# Design review: a two-helix interface on a GIY-YIG nuclease family protein

Target, a GIY-YIG nuclease family protein from Streptomyces: MVNELQAQAARQRITAAYAAHEWAPHPNIDFGDLRATRKLAWAELESAGAPLDAPGQRIYLLGFVGPGPSLKLGMVTRTPSSPDNSVRQYLRSHERRAEAYRCFLVRAWISRPVRTMVRDWEQKALNAVGALDGTDRDGEYFYGADFDAAVAAAKAARKNSLAH

Starting minibinder, which serves as the first template: SDKSFFKTLDSFIKILKKLMKSKNPKVRALAKLEKAFVEDQKEVIREDLEKAKKSGNKAVLKEVREVAREIIANQALEVAKIKQLDRESKKQ

Computed backbone of the complex, before any changes:
Amino acid sequence: MVNELQAQAARQRITAAYAAHEWAPHPNIDFGDLRATRKLAWAELESAGAPLDAPGQRIYLLGFVGPGPSLKLGMVTRTPSSPDNSVRQYLRSHERRAEAYRCFLVRAWISRPVRTMVRDWEQKALNAVGALDGTDRDGEYFYGADFDAAVAAAKAARKNSLAH
Amino acid sequence: SDKSFFKTLDSFIKILKKLMKSKNPKVRALAKLEKAFVEDQKEVIREDLEKAKKSGNKAVLKEVREVAREIIANQALEVAKIKQLDRESKKQ
Repeated sequence: MVNELQAQAARQRITAAYAAHEWAPHPNIDFGDLRATRKLAWAELESAGAPLDAPGQRIYLLGFVGPGPSLKLGMVTRTPSSPDNSVRQYLRSHERRAEAYRCFLVRAWISRPVRTMVRDWEQKALNAVGALDGTDRDGEYFYGADFDAAVAAAKAARKNSLAH
Repeated sequence: SDKSFFKTLDSFIKILKKLMKSKNPKVRALAKLEKAFVEDQKEVIREDLEKAKKSGNKAVLKEVREVAREIIANQALEVAKIKQLDRESKKQ
């Protein structure tokens, strides 16, 4: 298990390096810090109130630092009889593809499983996150979005989805 | 093959080491950063391949290989950009 205080300090150093970087395409990154930050983000996912491979429909948010989008919102469905449908591997692949473009996972959240209406929830969550101040939306991706505000907006969108 | 991933990554590291000796300080800085990134990704790719092979899950292994190819292709483009920057500074 990652030491949480050490991993939080690593996340702070990476975030500060990107915030301070004015002219070069990449900050100088300590890759030990990067590994610790990845572990903390994955610990956030594992603490979501149900196992990652629990059956059901879920939405998720992935928060990145780097030259690309800072946030991705999506949905995933896990059926009990589908061993090839690993939520863990699905999210790992998103993390890894982002790293191809120097976007590194620093935050993550996934909802508890629900039985129905995840596609409607996803659409309303995308709209709600896109409406956040200072946020630019490009499909499932966002620039400038605050991660904690995005999680709150996505949760609130579930209530709107169920009101119908 | 999986072995070809590591041969390609090692060739990038060799190229980047040479670029770290460039007269252009921007080229040296970019090469240093990219070399550190290539070295980190080499270890992550090794770990992911080993875990996928131990799992016996062929779909996971296929996905890990596809992602590795994408990362390596992007690194090749970045190495080419740094080499081009170095060539441009030598025309000066």

Every structure here is computed, and every reported effect rests on how a structure prediction model scores the interface; nothing has been measured.

## Helix 3 beside Arg97, helix 2 over Phe31

The first candidate carries E66P. Its effect on target engagement is predicted to be a large reduction relative to the template, which stays as it is. Glu66 sits on binder helix 3, at the edge of contact with target Arg97. Pro66 has no steady contact, and neighboring Glu63 loses its salt bridge with Arg97 and its packing against Ser93. A likely reason is that proline disrupts the helix that presents these side chains.

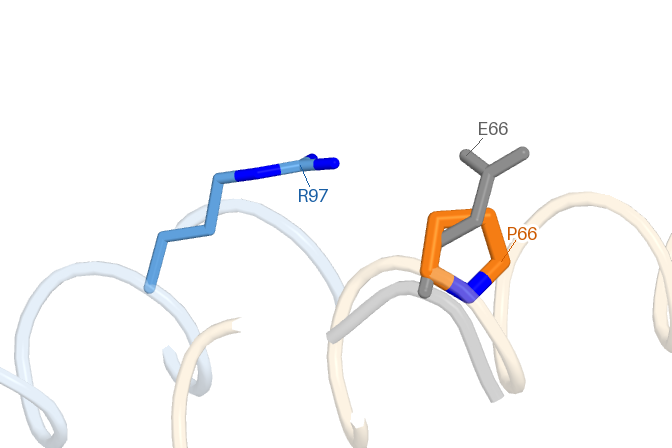
E66P on binder helix 3, with target Arg97; the old side chain is gray, the new one orange and the target blue. Only one of the repeated predictions is pictured each time, with dashes for its possible hydrogen bonds; the discussion ignores those that don't recur across predictions.

Where D40T is made, the binder's predicted affinity slips a long way, and the template is kept. Asp40, on helix 2, packs against target Phe31 and forms salt bridges with Arg35 and Arg38. Thr40 still touches Phe31 but has no charge to offer the two arginines, which probably accounts for much of the loss. On helix 3, Ile71 also loses Arg96 and Asn74 loses Tyr101.

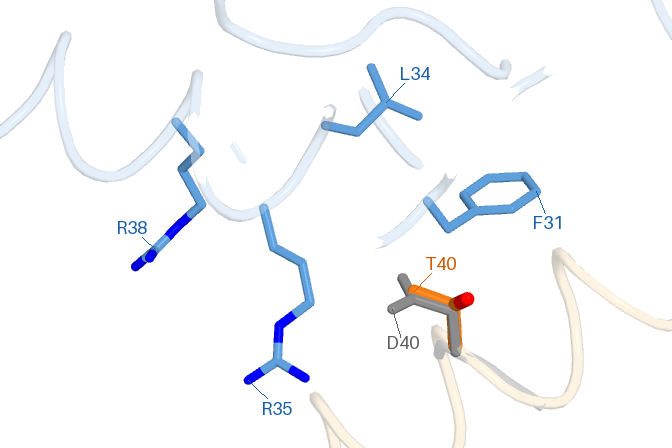
D40T on binder helix 2, with target Phe31, Leu34, Arg35 and Arg38.

Checked in silico, E78R looks like a severe downgrade, so the template does not change. Glu78 lies near the end of helix 3, with only marginal contact to target Arg102. Arg78 does pack against Arg102, but that sets two positive charges side by side, and repulsion is the probable cost. Binder Gln41 also loses its hydrogen bond to Arg96.

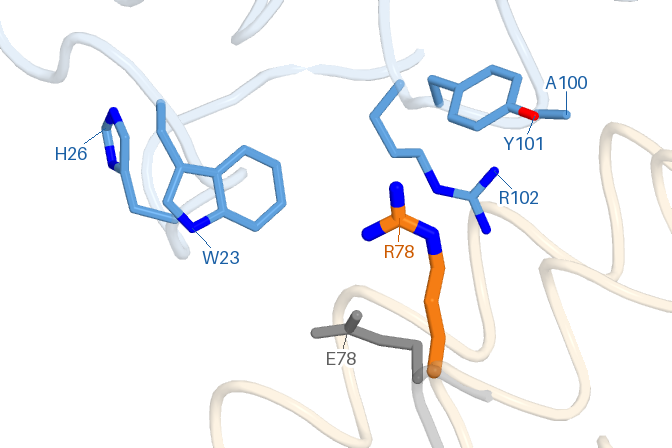
E78R on binder helix 3, with target Trp23, His26, Ala100, Tyr101 and Arg102.

K26Y, when placed in the template, is predicted to shift binding strongly in the unfavorable direction; the template stands. Lys26, at the start of helix 2, has no steady contact with the target, and Tyr26 gains only a glancing one with Trp23. The contacts do not explain so large a drop.

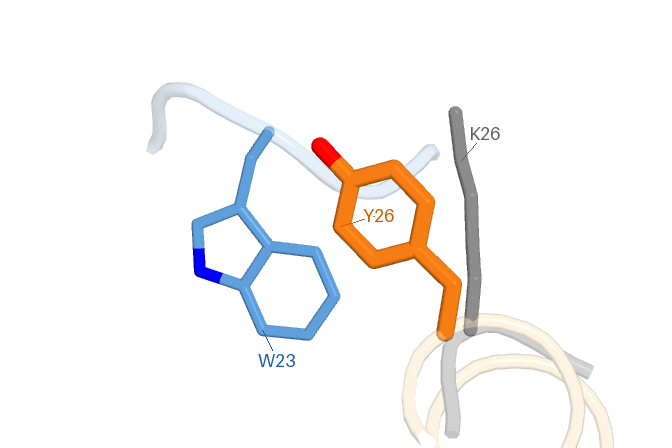
K26Y on binder helix 2, with target Trp23.

## From Arg97 to Ala100, and the aromatic patch at Phe31 and Phe104

Consider E70I. Relative to the template, the predicted affinity is raised, and this candidate becomes the new template. Glu70, on helix 3, packs against target Arg97 and forms a salt bridge with it. Ile70 gives that up and packs on Ala100 instead. An oily side chain plausibly suits this small nonpolar neighbor better than a charged one, and Glu63 still pairs with Arg97. Elsewhere, Leu30 gains Trp23 while Ile71 loses Arg96.

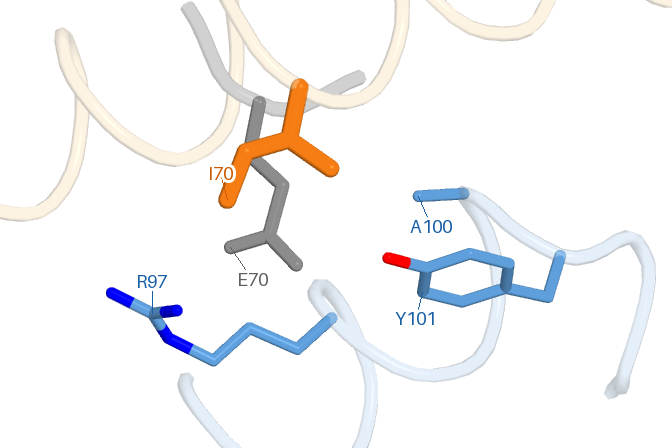
E70I on binder helix 3, with target Arg97, Ala100 and Tyr101.

With A36G, target engagement is predicted to improve on the template, and the mutation is carried forward. Ala36, on helix 2, packs against target Phe31; Gly36, with no side chain beyond a hydrogen, hardly reaches it. Leu30 loses Trp23 and Leu33 loses Asn28, but the Asn74 side chain gains a hydrogen bond to the backbone of Ala100. The contacts leave the gain only partly explained.

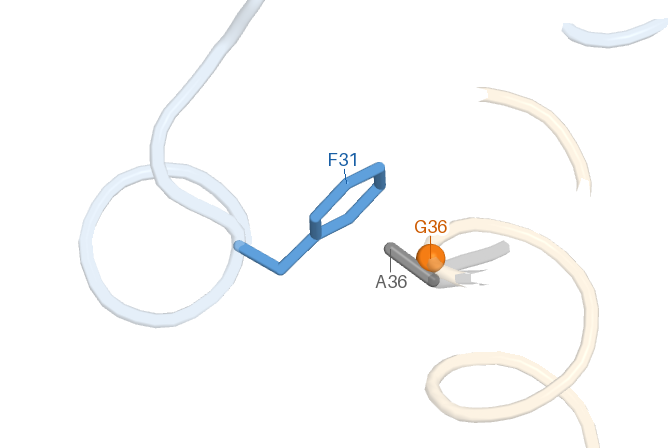
A36G on binder helix 2, with target Phe31.

Where F37Y is made, predicted affinity is preserved, and the template is retained. Phe37 is on helix 2, among target His26, Ile29, Phe31 and Phe104. Tyr37 keeps all of these except His26 and adds a hydrogen bond to Tyr18. Both side chains are aromatic, which probably explains why the exchange is nearly neutral.

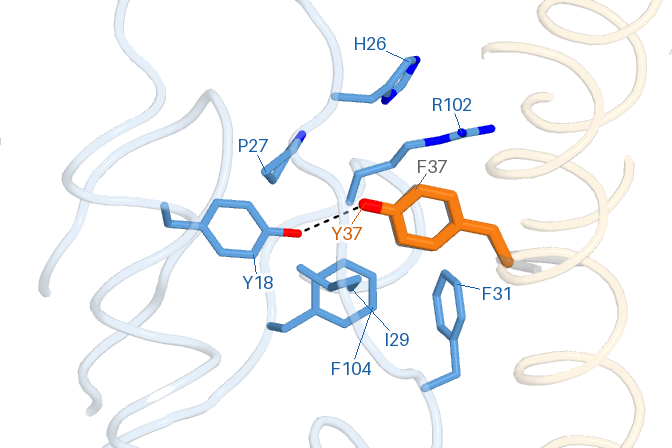
F37Y on binder helix 2, with target Tyr18, His26, Pro27, Ile29, Phe31, Arg102 and Phe104.

Checked in silico, F37L/E47K/D48N looks like a heavy downgrade, and the template holds. All three positions are on helix 2. In the template, Phe37 fills the aromatic patch, Glu47 pairs with target Arg35, and Asp48 pairs with Arg92 and Arg96. The model gives no dependable placement for the variant, so its new contacts cannot be read. Two acidic partners for arginines are gone, a plausible source of trouble, but the three mutations cannot be separated.

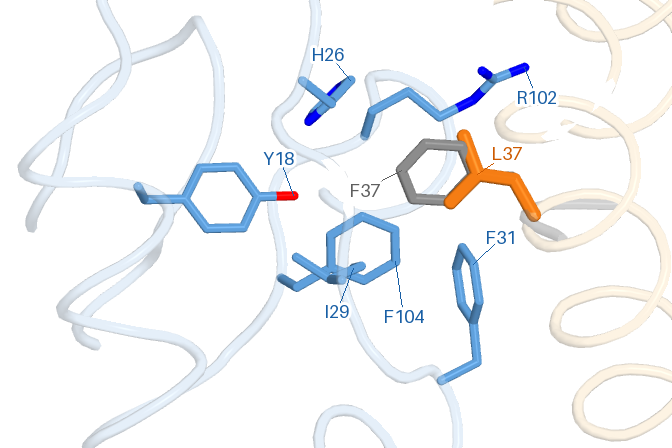
F37L, laid onto the pose of the earlier design, with target Tyr18, His26, Ile29, Phe31, Arg102 and Phe104.

## Helix 3 along Ser93, Arg97 and Ala100, and the center of helix 2

V60P/E63I/I71V, when placed in the template, is predicted to shift binding very unfavorably; the template remains. All three residues are on helix 3. Pro60 still packs on target Gln89 and Val71 on Ala100, as their predecessors do. Ile63 has no steady contact, whereas Glu63 packs on and hydrogen bonds to Ser93 and pairs with Arg97. Val67 also loses Arg97, while Leu30 gains Pro25. Losing the acid at 63 is the clearest change in contacts, though no single mutation can be blamed.

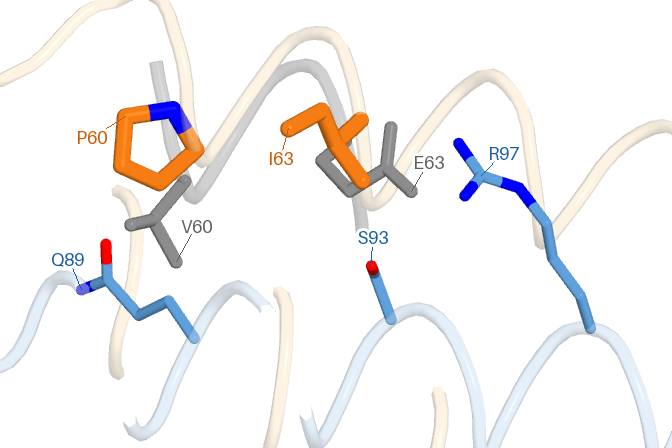
V60P and E63I on binder helix 3, with target Gln89, Ser93 and Arg97.

Consider E66K. Relative to the template, predicted affinity is lowered by a wide margin, and the mutation is not kept. Glu66 sits at the edge of contact with target Arg97; Lys66 brings a positive charge near that arginine, so repulsion is a likely cause. On helix 2, Glu47 loses its salt bridge with Arg35.

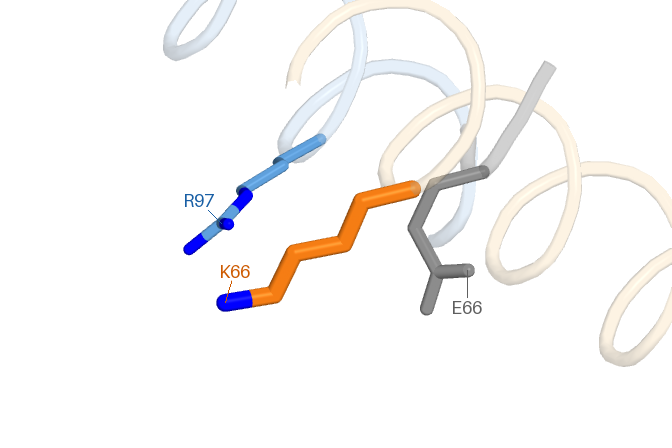
E66K on binder helix 3, with target Arg97.

The effect of I71E on target engagement is predicted to be a large reduction relative to the template, which stays in place. Ile71, on helix 3, packs on target Ala100, and Glu71 does too. Ile70 and Asn74 even gain Tyr101, while Glu47 loses Arg35. The likely problem is a charge placed against a nonpolar neighbor, where it finds no partner.

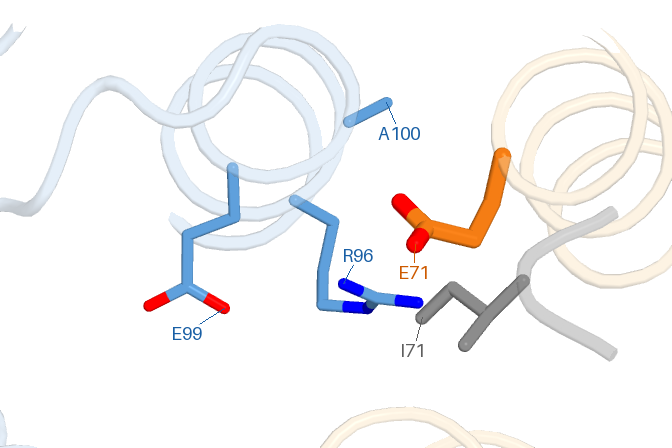
I71E on binder helix 3, with target Arg96, Glu99 and Ala100.

Where E34Q/D40V/Q41M is made, predicted affinity slips, and the template is unchanged. These helix 2 mutations trade polar contacts for weaker or oilier ones. Gln34 keeps a hydrogen bond to target Arg102 but not the salt bridge; Val40 packs on Phe31 and leaves Arg35 and Arg38 unpaired; Met41 packs on Phe104 in place of hydrogen bonds to Arg96 and Glu99. The whole pose also shifts, so the loss cannot be assigned to one position.

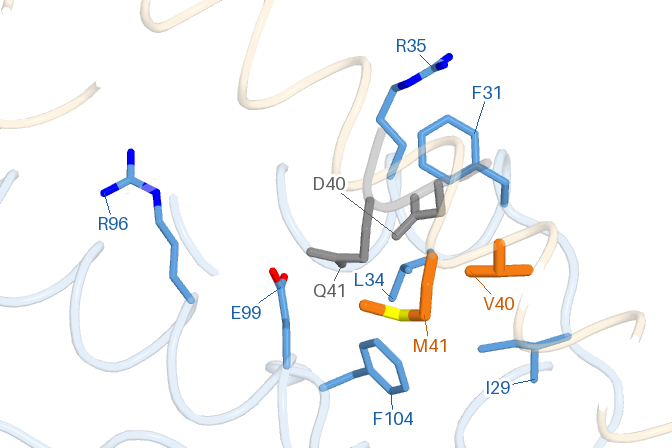
D40V and Q41M on binder helix 2, with target Ile29, Phe31, Leu34, Arg35, Arg96, Glu99 and Phe104.

## Position 40, the Arg96 side and the helix ends

Checked in silico, D40Y/S55E/V64I looks like an upgrade, and it becomes the template. On helix 2, Asp40 pairs with target Arg35 and Arg38 but also sits near the like-charged Glu99. Tyr40 instead packs across Phe31, Leu34, Arg35 and Phe104. Glu55, farther along the helix, hydrogen bonds to Asn85 and Gln89, which Ser55 does not reach. On helix 3, Ile64 packs on Arg96, where Val64 has no steady contact. The broad aromatic face of Tyr40 is a plausible contributor, but the three mutations arrive together.

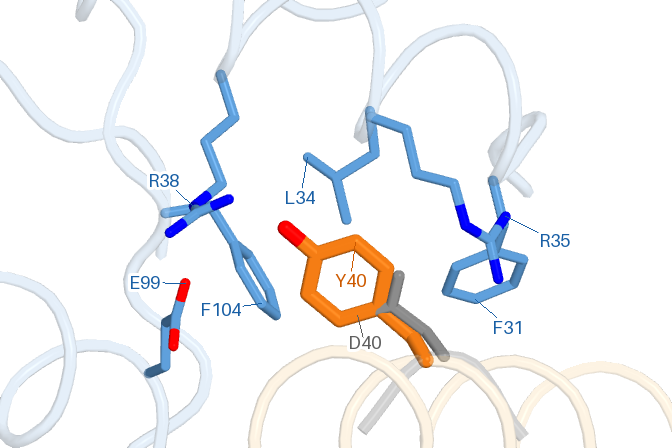
D40Y on binder helix 2, with target Phe31, Leu34, Arg35, Arg38, Glu99 and Phe104.

E55T, when placed in the template, is predicted to leave binding about where it was; Glu55 is retained. Thr55 has no steady contact, so the hydrogen bonds to target Asn85 and Gln89 disappear. Binder Lys51 is also no longer close to the like-charged Arg88, which may offset part of that loss.

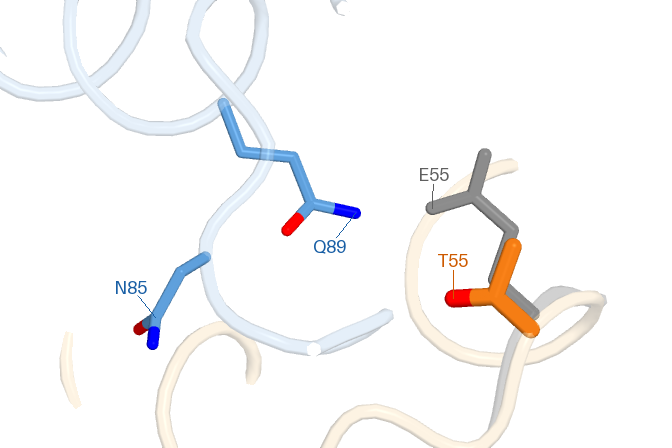
E55T on binder helix 2, with target Asn85 and Gln89.

Consider N74F. Relative to the template, predicted affinity is neither clearly raised nor lowered, and Asn74 stays. On helix 3, Asn74 hydrogen bonds to the backbone of target Ala100, while Phe74 packs on Tyr101 and Arg102. One polar contact is exchanged for nonpolar packing, which may balance out.

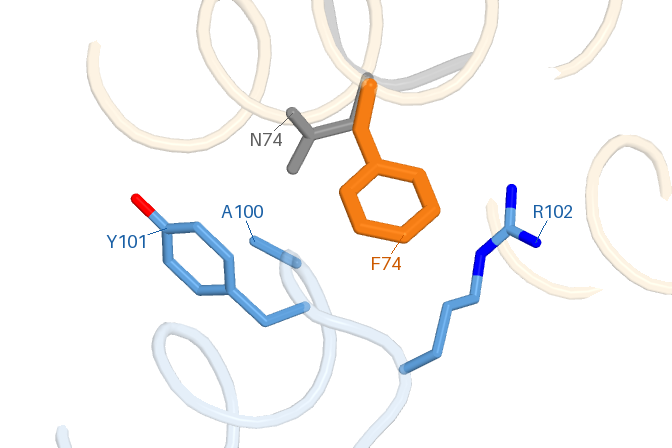
N74F on binder helix 3, with target Ala100, Tyr101 and Arg102.

With F37M, target engagement is predicted to be comparable to the template, which is kept. Met37 retains target His26, Phe31 and Phe104 but loses Ile29 and Arg102. Elsewhere, Glu47 regains its salt bridge with Arg35, while Ile45 loses Arg96. Methionine is also large and nonpolar, so it probably fills much of the same space.

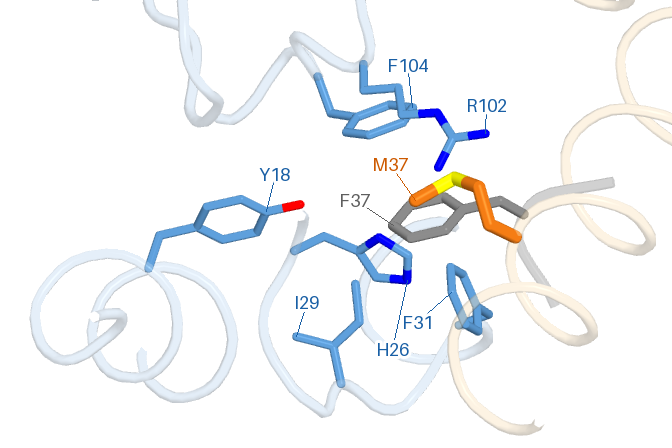
F37M on binder helix 2, with target Tyr18, His26, Ile29, Phe31, Arg102 and Phe104.

Where Y40V is made, predicted affinity slips, and Tyr40 is retained. Val40 still packs on target Phe31 but no longer touches Leu34, Arg35 or Phe104. The smaller side chain covers less of the surface, the likely reason for the loss.

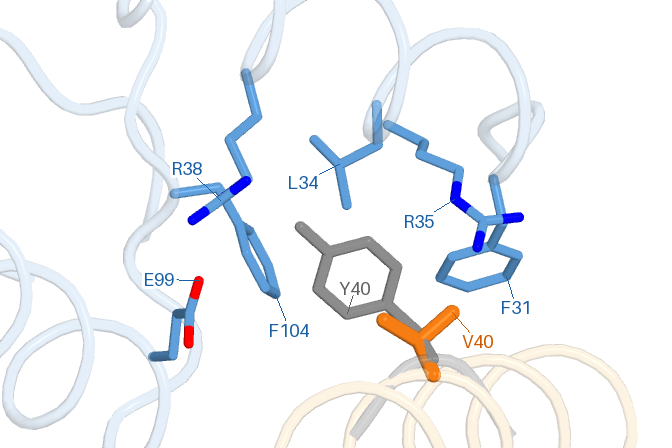
Y40V on binder helix 2, with target Phe31, Leu34, Arg35, Arg38, Glu99 and Phe104.

Checked in silico, F37Y/N74V/E78T looks like a downgrade, and the template stands. Tyr37 keeps most of its packing and adds a hydrogen bond to the backbone of target Glu99. Val74 packs on Tyr101 but gives up the hydrogen bond to Ala100, and Thr78, like Glu78, only grazes Arg102. The lost hydrogen bond may matter, but the combination does not isolate it.

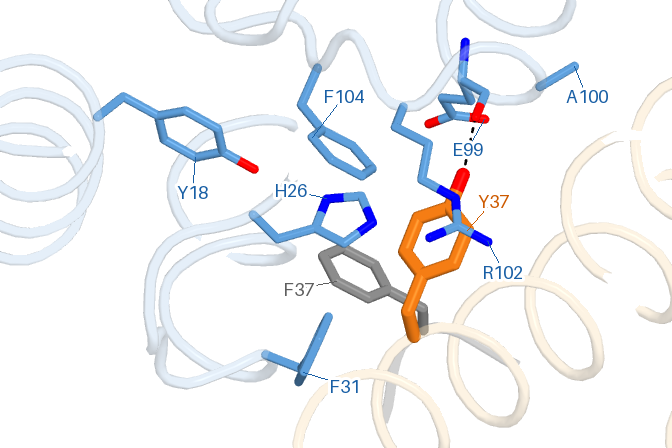
F37Y on binder helix 2, with target Tyr18, His26, Phe31, Glu99, Ala100, Arg102 and Phe104.

## The assembled interface

The best design overall carries E70I, A36G, D40Y, S55E and V64I, and is predicted to be far better than the starting binder: SDKSFFKTLDSFIKILKKLMKSKNPKVRALAKLEKGFVEYQKEVIREDLEKAKKEGNKAVLKEIREVARIIIANQALEVAKIKQLDRESKKQ

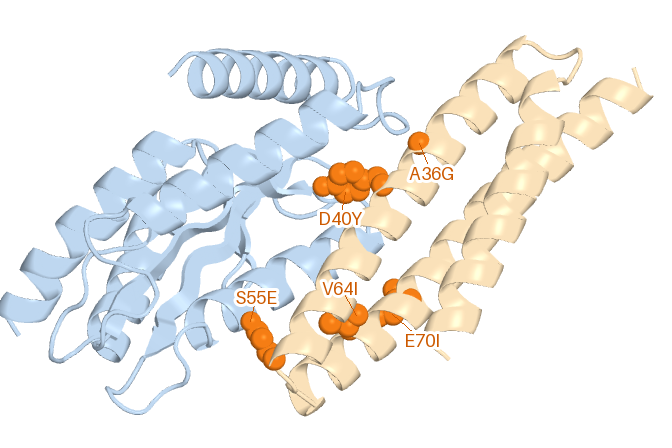
The whole complex, target pale blue and binder pale orange, with the side chains that differ from the start (E70I, A36G, D40Y, S55E and V64I) as orange spheres.

## What this target favors in a binder

The predictions favor two helices that set oily side chains against the target's nonpolar patches and acids against its arginines.

On helix 2, position 40 favors tyrosine over valine, a comparison made directly. Position 37 accepts phenylalanine, tyrosine or methionine; leucine appears only in a failed combination. Glycine is favored over alanine at 36. Glu34 and Asp48 pair with target arginines in the final model, though neither is tested alone. Glu55 makes hydrogen bonds but appears dispensable.

On helix 3, isoleucine is favored over glutamate at both 70 and 71, beside Ala100. Glu66 should stay, since proline and lysine both cost heavily. Glu63 is worth keeping for Ser93 and Arg97, though its replacement is tested only in company. Position 74 tolerates asparagine or phenylalanine.

The main things to avoid are positive charge near Arg97 or Arg102, a charge against Ala100, and proline at position 66. Lys26 is also best left alone, for reasons the contacts do not show.